# Tuning a minibinder against a plant TLDc domain

The target was a TLDc domain-containing protein from flowering plants (Mesangiospermae): MLLYSTLKHGISLRTLIRKSAELPGPCLLITGDRKGAVFGAMLECPLKPTPKRKYQGTNQTFVFTTVYGEPRLFRPTGANRYYYICLNDLLAVGGGGNFALCLDGELLTGSSGPSETFGNSCLAHNQDFDLNNVEVNLCSFDPFFNNILLVI

The starting design was a 63-residue minibinder: QDLADVFRDADEGETERVRIDGRDYSAAFTRMEDRRGDEYVVGLFLPDDERLVQILPMRIRRR

A model of the two together, with the target as the first chain:
Amino acid sequence: MLLYSTLKHGISLRTLIRKSAELPGPCLLITGDRKGAVFGAMLECPLKPTPKRKYQGTNQTFVFTTVYGEPRLFRPTGANRYYYICLNDLLAVGGGGNFALCLDGELLTGSSGPSETFGNSCLAHNQDFDLNNVEVNLCSFDPFFNNILLVI
Amino acid sequence: QDLADVFRDADEGETERVRIDGRDYSAAFTRMEDRRGDEYVVGLFLPDDERLVQILPMRIRRR
């Protein structure tokens, strides 16, 4: 279920956060760079902004990318519990070195690098990039249905 | 190939080749739990002959 899209709801992390509160559950954040990579993270909705940088989330958080020619999923390595930070003007996923994925409050630019949290490589073609479309999809539409297909 | 069979047989962490409705994909899967402790499988599918970004939430009743 689509909760948020920059094409439908405007370019704003605050709007994304507000829309994430419509239904609770695992939410797939999907975005890309301008060179055709598709990447993102599994988070937990509602996204709850904090007044200061404070890590949230569980070991069910993961990041993914297609930039290397095939889909790759990066689950937590167990090295830390730095899953994600949500501020009104920043969404950052991972830690210990780089953020695996970091989005600005305007949802215009992002960054990615290797993180200890997920053991990932850069998710995008370049470490710093202009964002393509940003979407948030609720992964559960019915409490009796337990599987999610994502076609990239 | 039936999507239910693909998800049932999915192996975590490895990229797999699958054919769905006559089209070939490279796929990666992971198992997840929601807040209620219910298991679900997330599959990422990349078409072999083109790059398409499509998110199709498909539900297969489990356990």

The site was built mostly from strands. Binder strand 3 paired with the target's backbone from N146 to I152, while binder strand 2 lay across a hydrophobic patch of target M42, F62 and L73. The target's E44 and R75 supplied salt bridges.

All structures and binding outcomes here were computed, not measured. Each trial mutated the current lead, the best binder so far, and mutations were kept only if they improved on it.

## Trial 1: E33P/G43A

The E33P/G43A form was predicted to perform worse than the starting design, and had no reliable pose. Both original residues had made backbone hydrogen bonds, E33 to target Q60 and G43 to target I148 and L150. Proline lacks an amide hydrogen and may have disrupted strand 2, although the alanine could also have contributed.

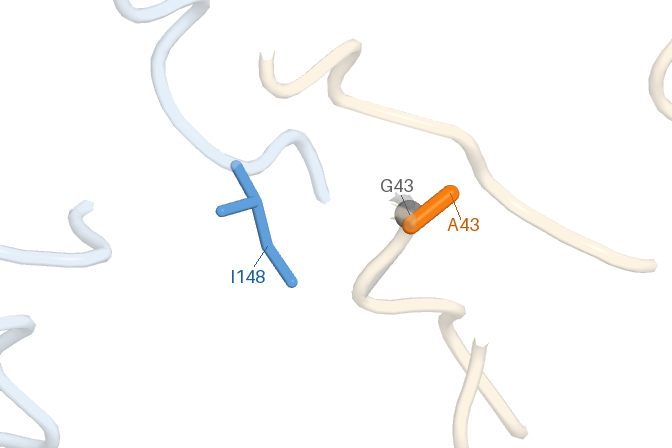
G43A near target I148, with the old side chain gray, the new one orange and target residues blue. Throughout, dashed lines are the polar contacts of just the one model drawn; the discussion ignores those that don't recur across predictions.

## Trial 2: T30F/R51Q

The modelled complex bearing T30F/R51Q was likely looser than the current lead's, and its geometry was uncertain. Binder T30 had touched target F62 and L73 and hydrogen-bonded to R75, whereas binder R51 had no steady partner. Trading a small hydroxyl-bearing side chain for a bulky ring was a plausible cause.

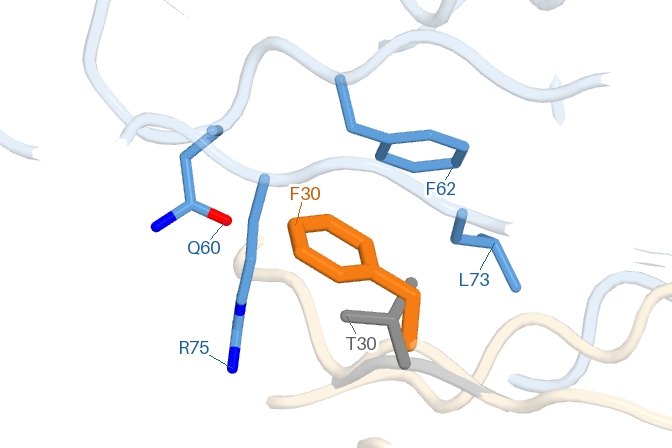
T30F among target Q60, F62, L73 and R75.

## Trial 3: Y40I/Q54I/R62L

Y40I/Q54I/R62L brought no change in predicted binding. Binder position 40 switched from target N146 to F141, binder I54 reached target L149, and position 62 stayed free. The pose shifted, and gains elsewhere seemed to be offset by losses, including binder R31's hydrogen bond to target R75.

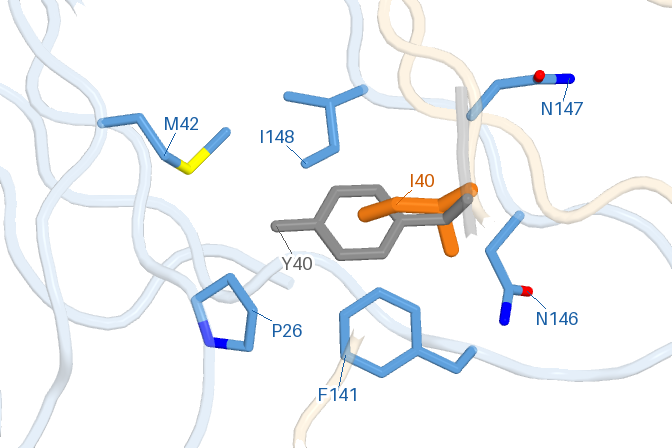
Y40I near target F141, N146 and I148.

## Trial 4: Y40V/R61A

The Y40V/R61A form was computed to perform on a par with the current lead. Binder V40 kept the contact with target N146 and added F141, N147 and I148, while R61A gave up target F145. Either these changes cancelled or neither mattered much.

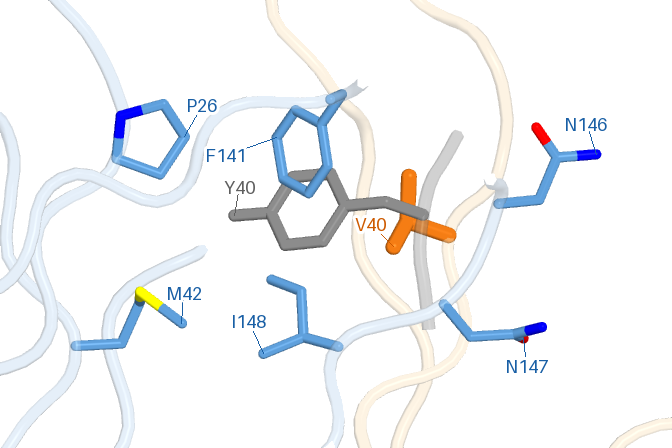
Y40V beside target F141, N146, N147 and I148.

## Trial 5: A28L/R35L/R36F

With A28L/R35L/R36F, the complex was expected to be looser, and the binder could not be placed with confidence. Binder A28 had sat against target P71 and L73, where leucine may have been too large. R35L also removed the charge that paired with target E44, while binder R36 had only grazed target P143.

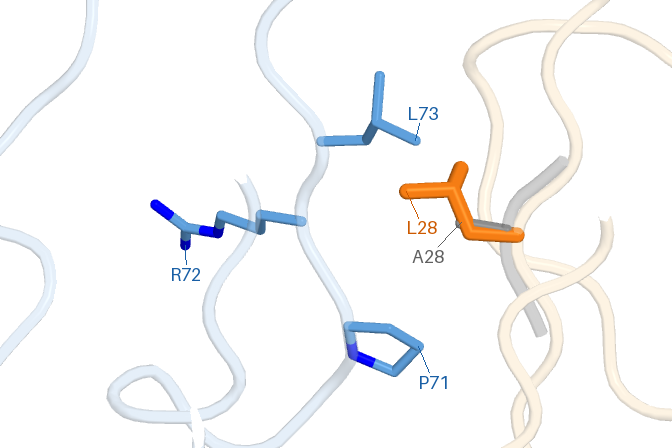
A28L beside target P71, R72 and L73.

## Trial 6: F7Y/R35Y

F7Y/R35Y gave a worse predicted binder, with no clear bound arrangement. F7, on the binder's helix, had rested on target I148 and L149, nonpolar neighbors that offer little to a hydroxyl. Losing binder R35's salt bridge was an equally possible explanation.

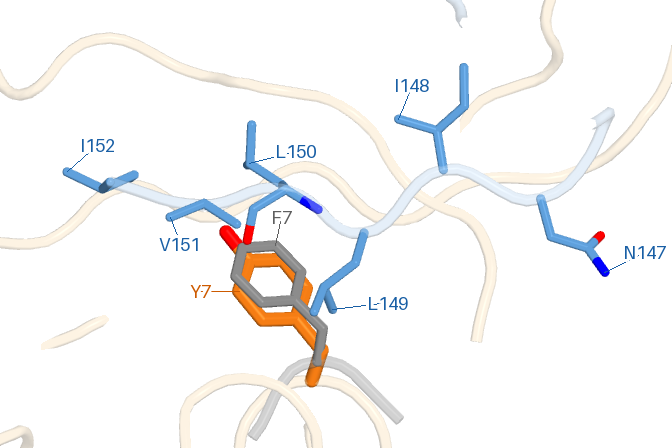
F7Y near target I148 and L149.

## Trial 7: M32Q/G43W/I55S

The M32Q/G43W/I55S form was predicted to match the current lead. Binder Q32 lost target M42 but kept F62 and hydrogen-bonded to Q60 and R75. Binder W43 preserved the strand pairing and lay against target N147 and L149, so there was room for bulk here. I55S lost packing on target I30 and E135, perhaps cancelling any gain.

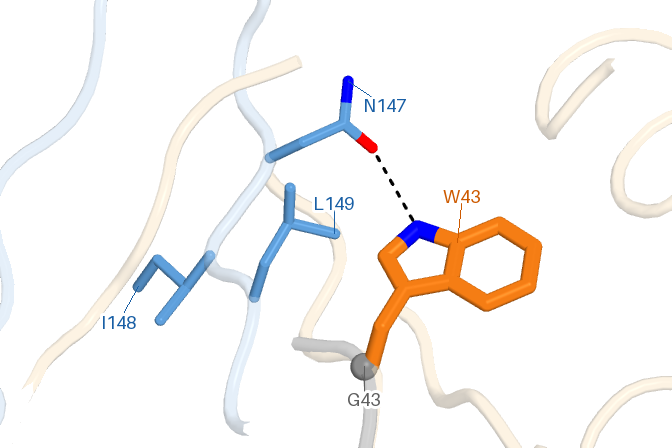
G43W alongside target N147, I148 and L149.

## Trial 8: D38N/R59K

The modelled complex bearing D38N/R59K was likely no different in strength from the current lead's. Binder N38 picked up target F141, while R59K lost glancing contacts with target C139, S140 and F145. Both changes appeared peripheral.

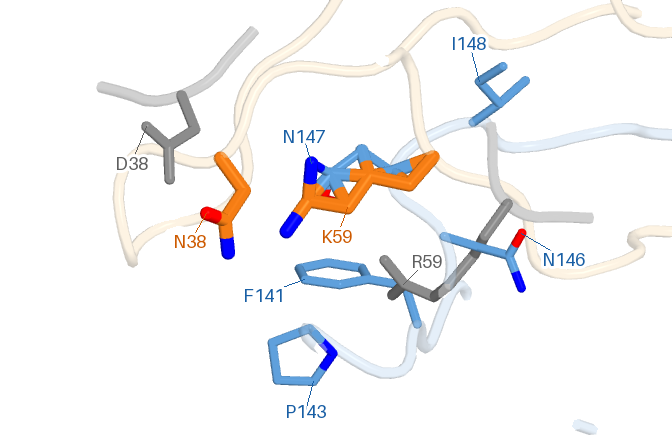
R59K and D38N, with the old binder laid onto the new pose, near target F141, P143 and N146.

## Trial 9: V53I/M58H/I60T

V53I/M58H/I60T left predicted binding unchanged. Binder I53 reached target I30 and I152 as well as V38, and binder T60 stayed on target N147. In a shifted pose, binder H58 and L56 paired with the backbone of target N147 and L149. Added contacts alone did not guarantee improvement.

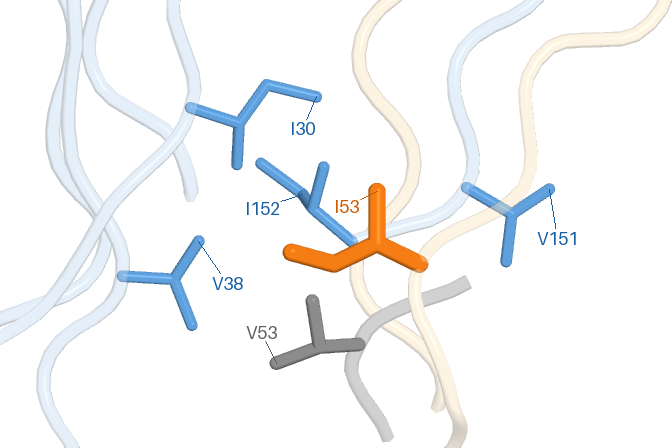
V53I among target I30, V38, V151 and I152.

## Trial 10: D9R/M32P/F45L

The D9R/M32P/F45L form was computed to perform worse than the current lead, and no dependable pose emerged. Binder D9 had no steady contact, but M32 had covered target M42, Q60 and F62, and binder F45 had covered target L149 to V151. A proline within strand 2, the lost aromatic ring, or both could have been responsible.

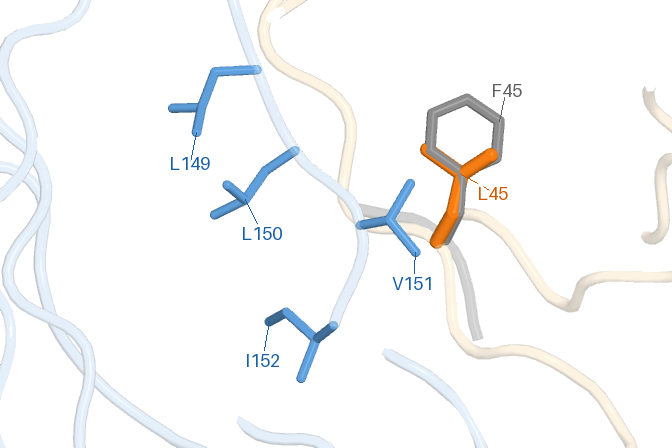
F45L beside target L149 to I152.

## Trial 11: R35L/E39S/R51V

With R35L/E39S/R51V, the predicted complex was likely looser, and its arrangement was unresolved. Binder E39 and R51 had made little or no contact, so suspicion fell on the lost salt bridge from R35 to target E44. This echoed trials 5 and 6, although none changed that arginine alone.

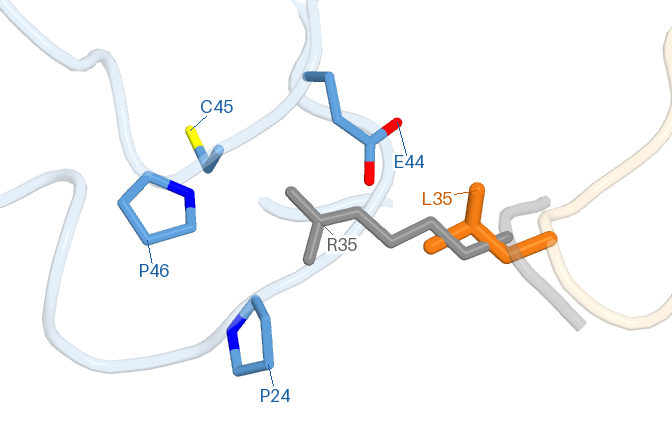
R35L near target P24, E44 and C45.

## Trial 12: L44M/L46Y/R62H

L44M/L46Y/R62H made a worse binder in the prediction, without a trustworthy pose. Binder L44 had nestled among target F64, P71, L73 and L150, and binder L46 against target E70 and P71. Reshaping either leucine may have spoiled the fit, since binder R62 had no steady contact to lose.

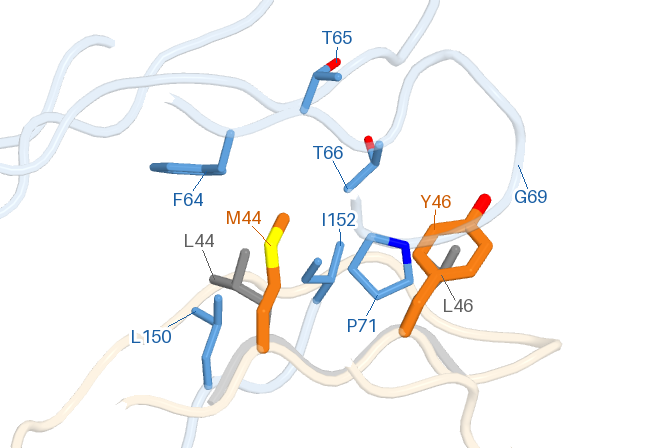
L44M and L46Y near target F64, T66, P71 and L150.

## Trial 13: L46M/V53L/Q54E

The L46M/V53L/Q54E form was predicted to perform better and replaced the starting design as the current lead. Binder M46 kept target E70 and P71 and extended to T66 and G69, suggesting that a flexible, unbranched chain suited this loop. The pose shifted, and binder T15 gained a hydrogen bond to the backbone of target P71. Binder L53 and E54 had no steady contacts, but may have influenced the shift.

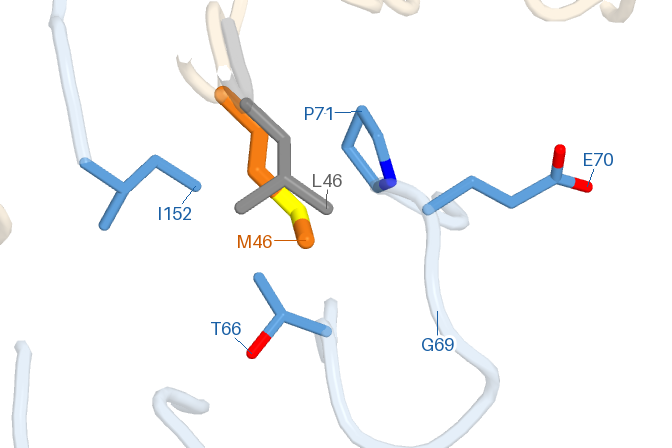
L46M against target T66, G69, E70 and P71.

## Trial 14: T15Y/M58N/R59N

The complex bearing T15Y/M58N/R59N was expected to be looser than the new lead's. Binder Y15 leaned on target E70 and P71 but lost threonine's hydrogen bond, and the pose moved. Binder positions 58 and 59 had no stable partners before or after, making that bond the likeliest explanation.

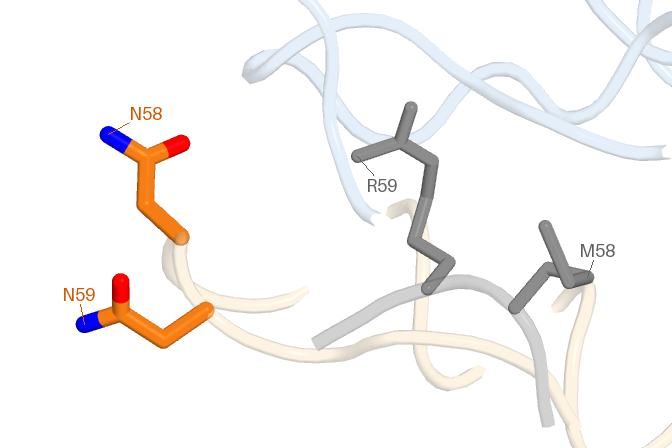
R59N and M58N, with the old binder laid onto the new pose and no target residue close enough to draw.

## Trial 15: D11P/G13N/A28V

D11P/G13N/A28V gave a far better predicted binder, and all three mutations were carried forward. Binder N13 added a hydrogen bond to the backbone of target L73. Binder V28 still met target P71 and L73, perhaps more snugly than alanine, and valine also favors strands. Binder P11 made no steady contact but may have stiffened its loop. Their contributions could not be separated.

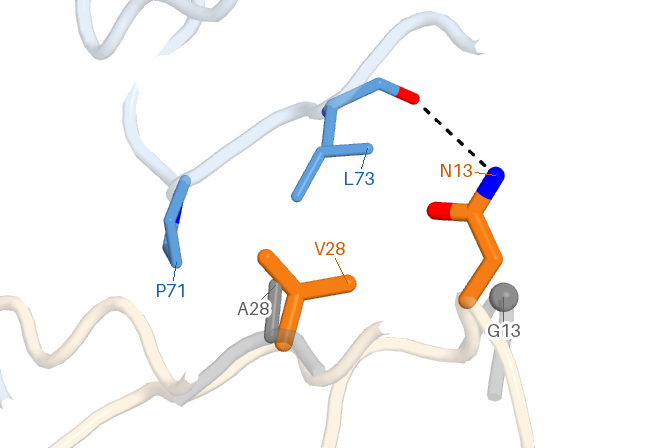
A28V and G13N beside target P71 and L73.

## Trial 16: E33H/P57A

The E33H/P57A form was computed to perform better and became the current lead. Binder H33 retained the backbone hydrogen bond to target Q60. Binder A57 touched target F141 and paired with the backbone of N146, plausibly because replacing proline freed an amide hydrogen. The gain came despite binder L44 losing target L73 and binder M46 losing target G69.

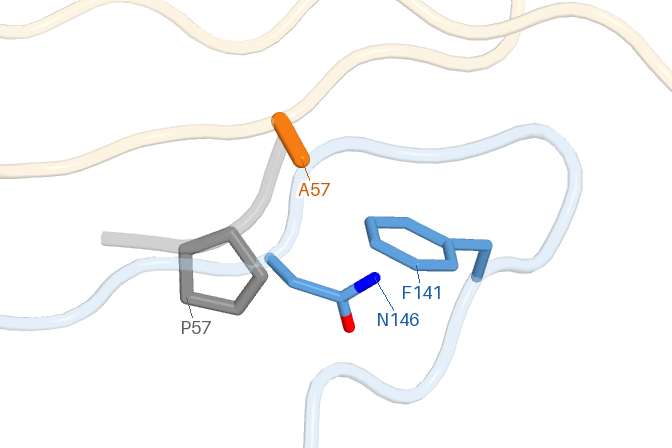
P57A near target F141 and N146, with the old binder laid onto the new pose.

## Trial 17: T30W/R62D

With T30W/R62D, the modelled complex was likely far looser than the current lead's. Binder W30 reached target L28 and M42, but binder positions 30 and 31 both lost their hydrogen bonds to target R75, and binder M32 left target Q60 and F62. The large ring apparently disturbed a network that a new bond from binder N13 to target R75 could not replace. Binder position 62 still had no steady contact.

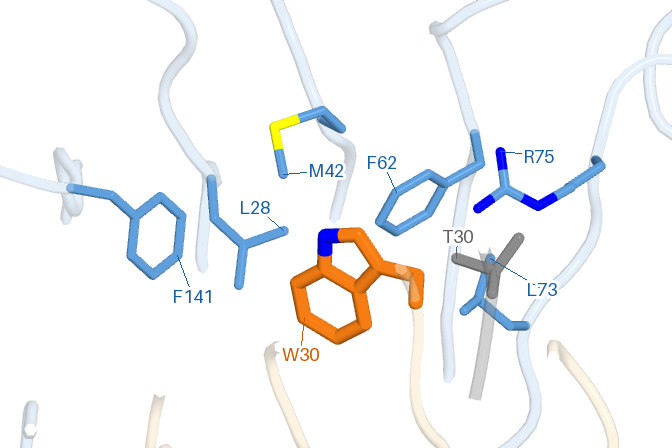
T30W among target L28, M42, F62, L73 and R75.

## What this target wants from a binder

The best design came from trial 16 and carried D11P/G13N/A28V/E33H/L46M/V53L/Q54E/P57A: QDLADVFRDAPENETERVRIDGRDYSAVFTRMHDRRGDEYVVGLFMPDDERLLEILAMRIRRR

It was predicted to bind far better than the start, with a confidently modelled interface. Binder strand 4 had taken over the backbone pairing from strand 3, and binder L53 now rested on target V38, F64 and T66.

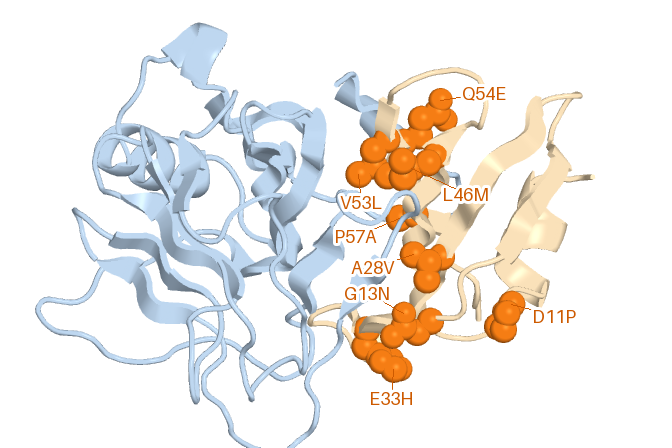
The final complex, with the target pale blue, the binder pale orange and the mutated side chains as orange spheres.

The predictions favored a binder that satisfied the target's exposed backbone. Binder I55 and A57 paired with target I148 and N146, while the small polar side chains of binder N13 and T15 bonded to target L73 and P71. They also favored moderately sized hydrophobic side chains: binder V28 on target P71 and L73, binder L44 on target F64, and binder M46 along the target's T66 to P71 loop. Binder M32 covered target M42 and F62, though glutamine was tolerated in one combination. Polar anchors completed the interface, with binder E12, T30 and the R31 backbone holding target R75, and binder R35 pairing with target E44.

The predictions disfavored binders with aromatics at position 15 or 30, proline in strand 2, or no arginine at 35. Because mutations always came in groups, each of these preferences remained an inference.